Side-chain replacements in a minibinder against a Macrococcus head-tail adaptor protein

The target was the head-tail adaptor protein from Macrococcus, with this sequence: MKLPRIEVFNDGYFEYGTMKTLRSASKKAIGKEFQSEITPVAFKYLSARDSDYQMAETMNSQLDLKIKAYYFAINNITRSGHVIKLNDRYYDIINTDVDTDRRYIYLYLQEVTANDRANIEQV

The starting design was a 90-residue minibinder: SSSYSRYIMKSKATGEEVILDLYNVRVLDNLRKGQFVAEYNGEPGILVNVEQTEDGVEIKVSFNEDVPEEDKEEIRDFIEKAVLEYLKEQ

The two are predicted to dock like this:
Amino acid sequence: MKLPRIEVFNDGYFEYGTMKTLRSASKKAIGKEFQSEITPVAFKYLSARDSDYQMAETMNSQLDLKIKAYYFAINNITRSGHVIKLNDRYYDIINTDVDTDRRYIYLYLQEVTANDRANIEQV
Amino acid sequence: SSSYSRYIMKSKATGEEVILDLYNVRVLDNLRKGQFVAEYNGEPGILVNVEQTEDGVEIKVSFNEDVPEEDKEEIRDFIEKAVLEYLKEQ
Repeated sequence: MKLPRIEVFNDGYFEYGTMKTLRSASKKAIGKEFQSEITPVAFKYLSARDSDYQMAETMNSQLDLKIKAYYFAINNITRSGHVIKLNDRYYDIINTDVDTDRRYIYLYLQEVTANDRANIEQV
Repeated sequence: SSSYSRYIMKSKATGEEVILDLYNVRVLDNLRKGQFVAEYNGEPGILVNVEQTEDGVEIKVSFNEDVPEEDKEEIRDFIEKAVLEYLKEQ
């Protein structure tokens, strides 16, 4: 009997979505809330190559993570419209790359800094 | 541990035979959380999240747009039975 090759994605779960500004009764911004658009998706970490870092530099970005996941689960993701939530941290999408057979997707991520939180705390 | 299950059904939408393949893509973490993918005629398109809680087993099945609505009840039934069987063997 021929068994399928099953790739395991054991490094955690991620979601994509948008950040909604939370406001007080006086309409002052007090933080941000992640609004997920999908059910969590399993992923695995990949080691970045020199060309991946060069690509990120060309885009004026810092490559913090490279991950792999099933493409069908996130095929509506957009680089400019979505933020990645992964292990309670948030990432902007630098770039995506879909396998030739459209089975897997590679995500190149830059962590959204705590600037938003620090800005709120400083006010 | 890895798992693999196959189910053959007749689509209510097309009348044609459909092969469903279900396999885990994330092994259950301390037997509490896991994820499976199912293929509809060889195309991945069904995501299955499994969580064991104090209240029992939660199995959440998400279908992409390509899976016919009329077929979803039978597919969900197969997936739920297969996942529960896998959990009993762990």

All structures and binding effects described here were predicted by computation, and none was measured.

The first variant changed the binder's Gln35 to Glu. The glutamine, on the third strand, lay against the target's Tyr13, Val41 and Ala42 and hydrogen-bonded to the backbone of Pro40 and Ala42. Predicted affinity fell sharply, and the variant could not be placed reliably on the target. Glutamate has nearly the same shape but cannot donate a hydrogen bond, so it probably left a charge against backbone groups that the amide had satisfied. The starting design remained the baseline.

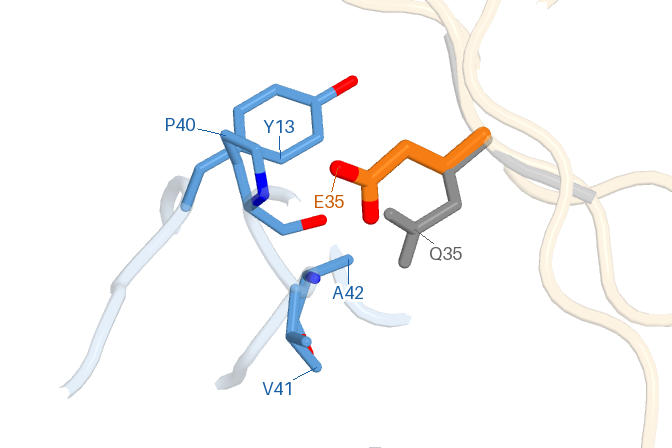
Gln35 to Glu, laid onto the earlier pose beside the target's Tyr13, Pro40, Val41 and Ala42, with the old side chain gray, the new one orange and target residues blue. Dashes in these pictures mark polar contacts in a single prediction; the discussion ignores those that don't recur across predictions.

The next variant combined Lys33 to Arg, Glu39 to Leu and Asn49 to Ile. Lys33 had grazed the target's Tyr13, Glu39 had formed a salt bridge with its Arg103, and Asn49 had rested on its Thr39 while hydrogen-bonding to the Pro40 backbone. Compared with the baseline, the trio was predicted to reduce affinity greatly, and it was dropped. No trustworthy binding arrangement emerged. Leucine and isoleucine cannot make those polar interactions, a plausible cause, although no replacement was tested alone.

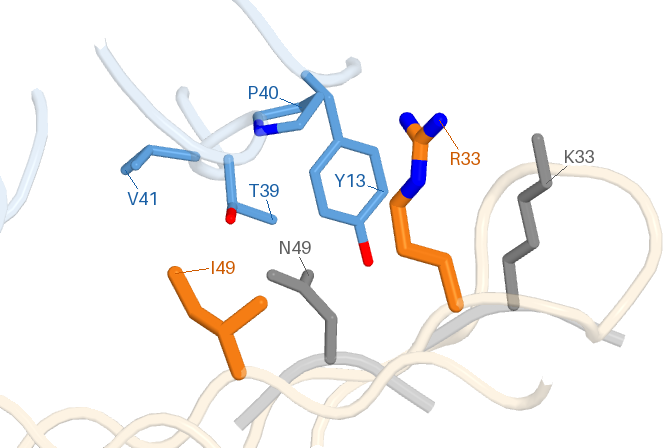
Asn49 to Ile and Lys33 to Arg, with the target's Tyr13, Thr39, Pro40 and Val41.

Arg26 to Met altered a second-strand residue that leaned on the target's Asn10, Tyr13 and Ala42, with hydrogen bonds to Tyr13 and the Asn10 backbone. In the modelled complex, this variant bound about as favorably as the baseline, which stayed in place. Methionine settled against the target's Phe9, Gly12, Tyr13 and Ala42. Elsewhere, the binder's Asp21 reached the target's Pro4, and its Val25 lost contact with Tyr70. The arginine's hydrogen bonds were apparently dispensable.

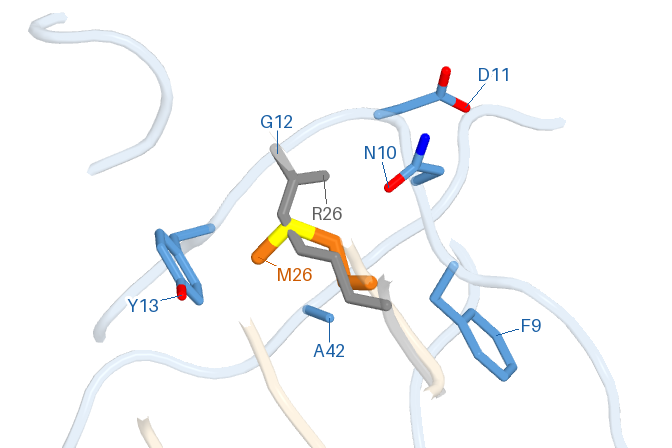
Arg26 to Met, with the target's Phe9 through Tyr13 and Ala42.

Next door came Val25 to Ile. The valine had a backbone-to-backbone hydrogen bond with the target's Phe9, and its side chain touched Tyr70. The computed outcome was positive for binding, and this variant became the baseline. Isoleucine kept both interactions and added packing against Phe9 and Ala42. Its extra carbon probably filled nonpolar space while retaining the branched shape that suits a strand. The gain came despite the loss of hydrogen bonds from the binder's Asn49 and Ser62 to the target's Pro40 and Thr39, respectively.

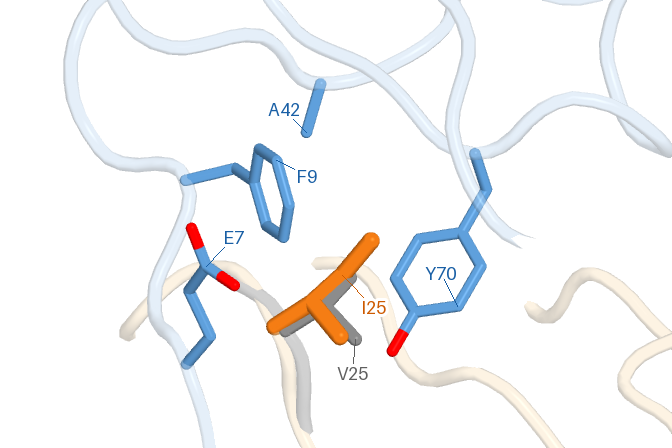
Val25 to Ile, with the target's Glu7, Phe9, Ala42 and Tyr70.

Arg26 to Lys followed. In this baseline, the arginine lay on the target's Gly12, Tyr13 and Ala42 and still hydrogen-bonded to Asn10 and Tyr13. The predicted change in binding was a large decrease, so the lysine was discarded. It made no lasting target contact, and the binder's Tyr23 lost its hold on the target's Tyr70 and Arg103. Since methionine had been tolerated, missing hydrogen bonds alone hardly explained this. Lysine's compact charge may have been harder to accommodate on this partly nonpolar surface.

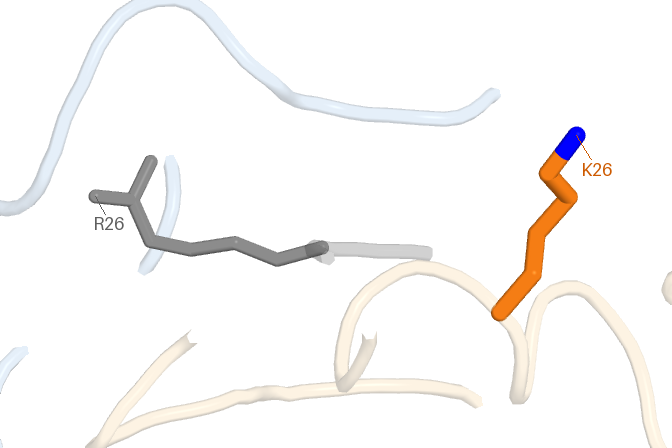
Arg26 to Lys, with the old binder laid onto the new pose and no target residue near enough to draw.

Ile46 to Trp enlarged a fourth-strand residue that only brushed the target's Phe72. The replacement severely compromised predicted affinity and was not kept. Tryptophan made no more than the same glancing contact. The interface offered no explanation, though so large a ring might have disturbed the binder's own packing.

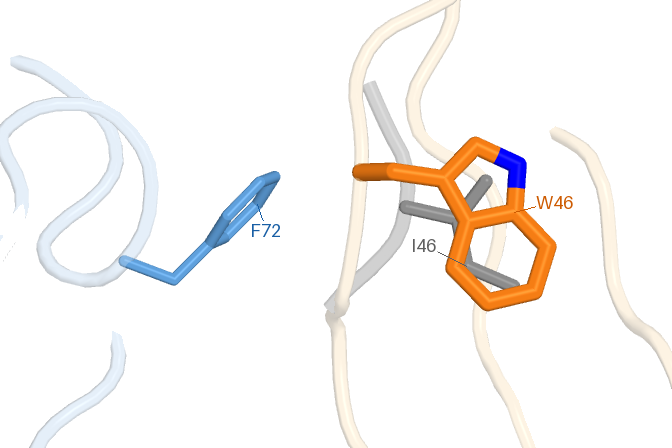
Ile46 to Trp, with the target's Phe72.

Arg26 to Ala removed most of the side chain that lay across the target's Gly12, Tyr13 and Ala42 and bonded to Asn10 and Tyr13. Predicted affinity improved, and the alanine joined Ile25 in the baseline. Alanine only skimmed the target's Phe9, Asn10 and Ala42, but the binder's Leu28 now packed on Asn10, Gly12 and Tyr13, while Ile25 gave up its contact with Ala42. A small residue probably let the leucine settle in. That would fit the three longer side chains all being less favorable, though not why lysine fared so much worse than arginine or methionine.

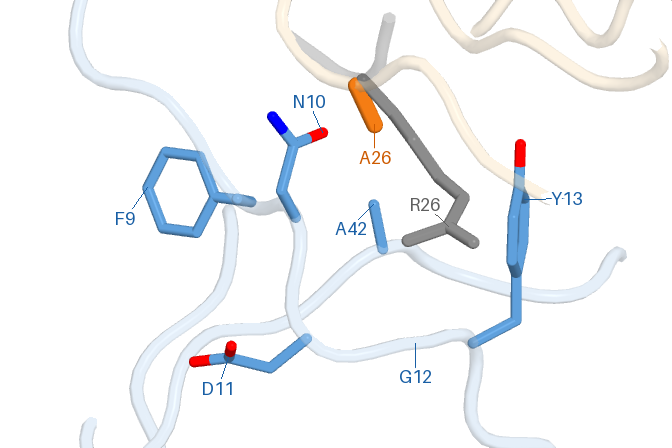
Arg26 to Ala, with the target's Phe9 through Tyr13 and Ala42.

Tyr4 to Ile, Tyr23 to Trp and Gly45 to Trp were made together. Tyr4 had rested on the target's Leu3 and Pro4, Tyr23 had touched its Ile6 and hydrogen-bonded to Tyr70 and Arg103, and Gly45 had lain just within reach of its Phe72. This set was predicted to weaken binding greatly and was rejected. Ile4 found no stable contact, Trp23 kept only Ile6, and Trp45 hardly met Phe72. The binder's Ile25 and Val37 also lost their packing on the target's Phe9 and Phe72, respectively. Losing the tyrosine contacts and crowding a glycine site were both plausible causes, but could not be separated.

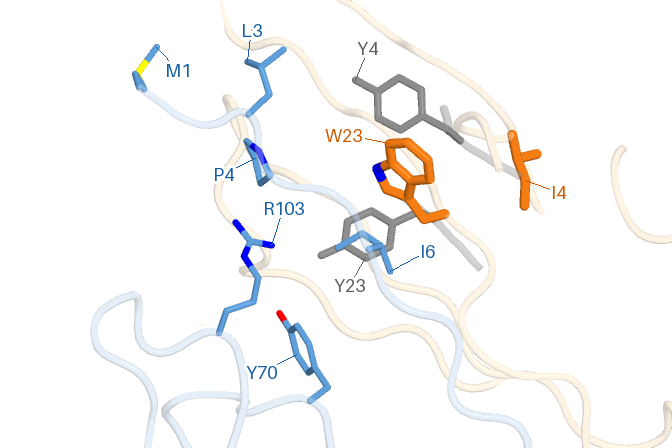
Tyr23 to Trp and Tyr4 to Ile, with the target's Met1, Leu3, Pro4, Ile6, Tyr70 and Arg103.

Another variant carried Val18 to Ile, Gly34 to Val and Ser62 to Thr. Val18 had no regular target contact, the Gly34 backbone hydrogen-bonded to the target's Tyr13, and Ser62 was again bonded to its Thr39 in this baseline. The modelled variant bound more favorably, and all three replacements were carried forward. Ile18 stayed clear of the target, Val34 and Thr62 only grazed their predecessors' partners, and the binder's Lys33 now packed on Tyr13. That contact may have helped, as may the liking of these branched residues for strands, but none of the three could be credited individually.

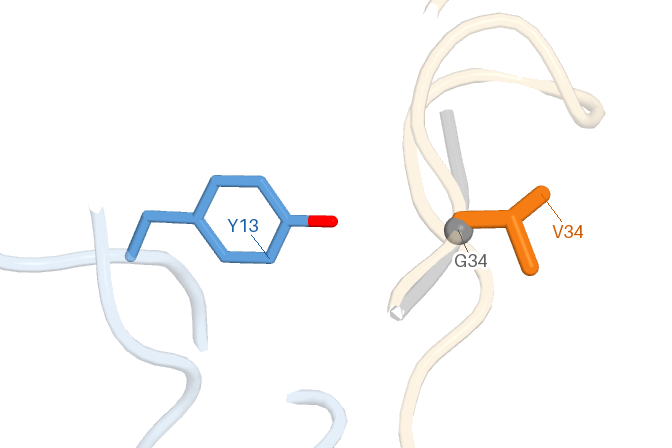
Gly34 to Val, with the target's Tyr13.

Asn64 to Asp changed a binder loop residue in slight contact with the target's Phe72. The computed outcome was essentially flat, and the baseline stood. Aspartate brushed the target's Phe72 and Asn75, probably too lightly for its charge to matter.

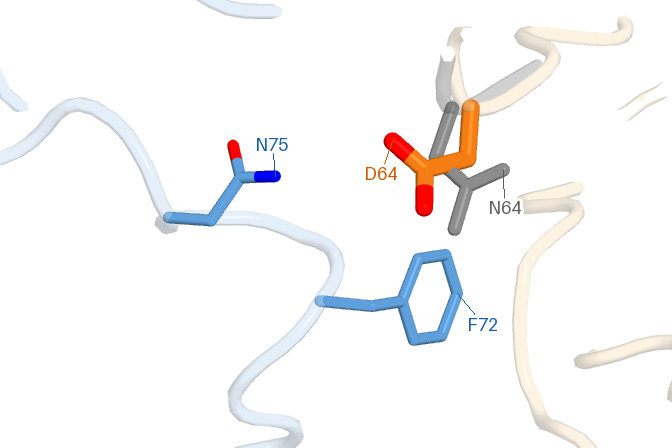
Asn64 to Asp, with the target's Phe72 and Asn75.

Pro44 to Ala trimmed a fourth-strand residue nestled against the target's Tyr70, Phe72 and Arg103. No clear change in binding was predicted, so the proline stayed. Alanine lost Arg103 but still met both aromatic rings, suggesting that a small nonpolar group was sufficient there.

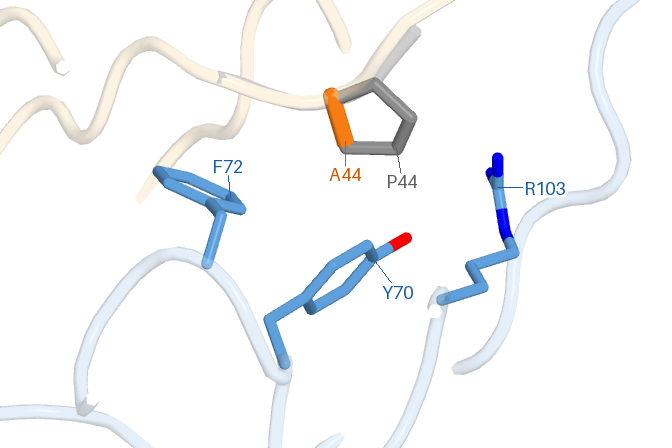
Pro44 to Ala, with the target's Tyr70, Phe72 and Arg103.

On the same strand, Leu47 to Glu replaced a side chain that packed on the target's Phe72. Predicted affinity suffered heavily, and the variant was set aside. It yielded no dependable model of the complex. A carboxylate is costly to strip of water, and it was probably a poor substitute for leucine against a phenyl ring.

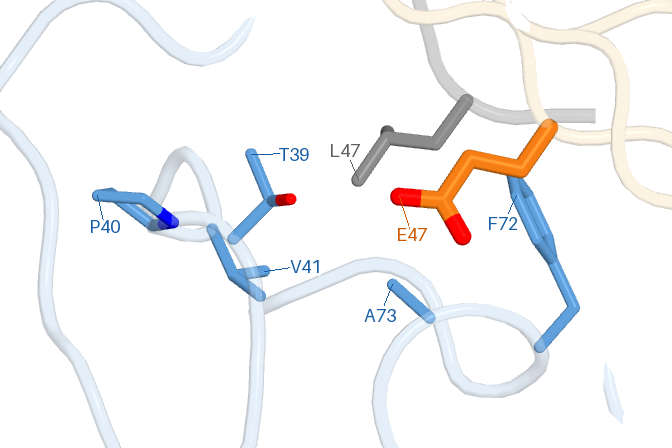
Leu47 to Glu, with the target's Thr39, Pro40, Val41, Phe72 and Ala73.

Asn64 to Ser revisited the loop residue that skimmed the target's Phe72. Predicted affinity was about unchanged, and asparagine was retained. Serine made no persistent contact. Taken with the aspartate result, this suggested that the position contributed little.

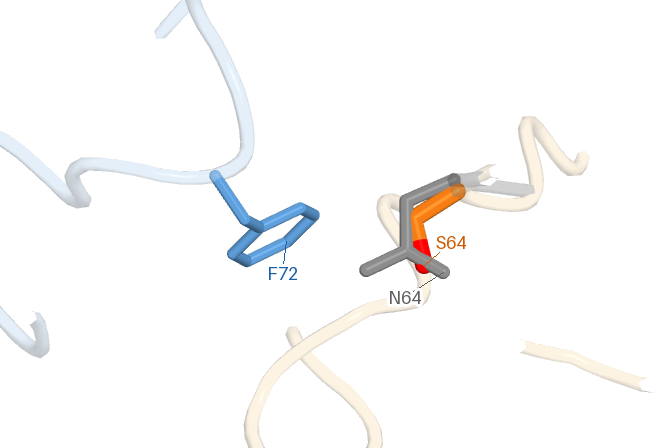
Asn64 to Ser, with the target's Phe72.

Asp55 to Glu lengthened a binder loop residue with no sustained target contact. It was predicted to preserve the baseline's affinity and was not adopted. Glutamate did not engage the target either, as might be expected of a conservative change away from the interface.

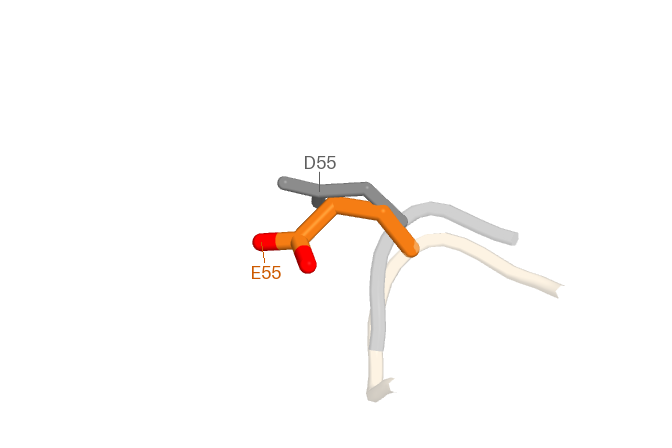
Asp55 to Glu, with no target residue near enough to draw.

Lys60 to Met removed a charge from a fifth-strand residue that just reached the target's Thr39. In the model, the variant bound about as well as the baseline, which was kept. Methionine did pack on Thr39, but this peripheral contact seemed to be worth little.

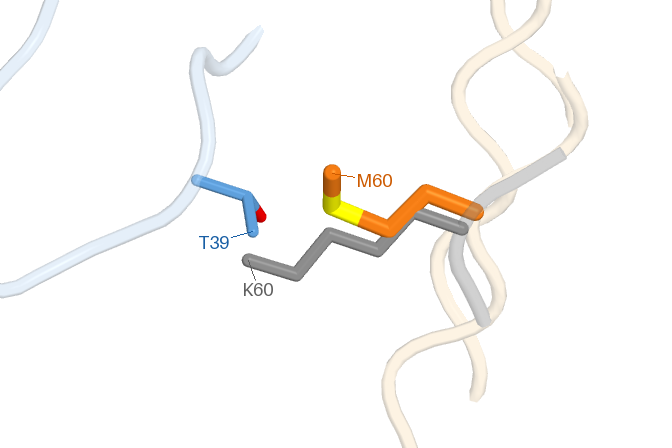
Lys60 to Met, with the target's Thr39.

Pro44 to Leu put a larger side chain where proline met the target's Tyr70, Phe72 and Arg103. The computed outcome was negative for binding, and the proline remained. Leucine kept those partners and added the target's Ile6, but the binder's Tyr4 lost the target's Leu3 and Pro4, and its Tyr23 also lost Pro4. With alanine tolerated, the likely fault was bulk that pushed the neighboring contacts apart.

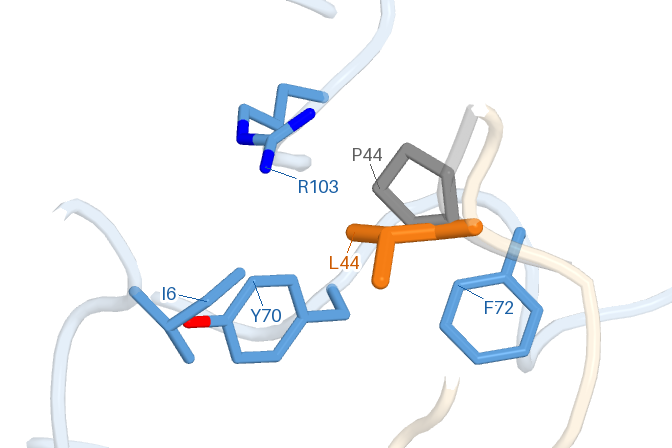
Pro44 to Leu, with the target's Ile6, Tyr70, Phe72 and Arg103.

The best design therefore carried Val18 to Ile, Val25 to Ile, Arg26 to Ala, Gly34 to Val and Ser62 to Thr. It was predicted to bind far better than the starting design, with a confidently modelled interface.

Its sequence was: SSSYSRYIMKSKATGEEIILDLYNIAVLDNLRKVQFVAEYNGEPGILVNVEQTEDGVEIKVTFNEDVPEEDKEEIRDFIEKAVLEYLKEQ

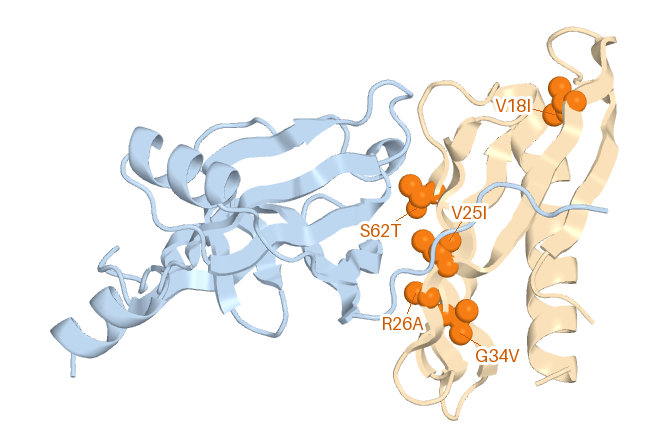
The final complex, with the target pale blue, the binder pale orange and side chains that differ from the start as orange spheres.

Overall, the predictions favored a binder whose strands covered the target's aromatic residues with well-fitted nonpolar side chains. Ile25 lay against the target's Phe9 and Tyr70, while the backbones of binder residues 25 and 27 bonded to Phe9 and Asn10. A small residue at binder position 26 appeared to let Leu28 reach the target's Tyr13. Around the target's Tyr70 and Phe72, the models retained Val37 and favored proline or alanine at 44 and a hydrophobic Leu47.

Among polar contacts, the clearest predicted need was the Gln35 amide against the target's Pro40 and Ala42 backbone. The binder's Tyr4 on the target's Leu3 and Pro4, Tyr23 on Tyr70 and Arg103, Glu39 on Arg103 and Asn49 on Pro40 also seemed worth keeping, though they were changed only in groups. The predictions argued against glutamate at binder positions 35 and 47, lysine at 26, leucine at 44 and tryptophan at 46, and were indifferent to the replacements tried at 55, 60 and 64.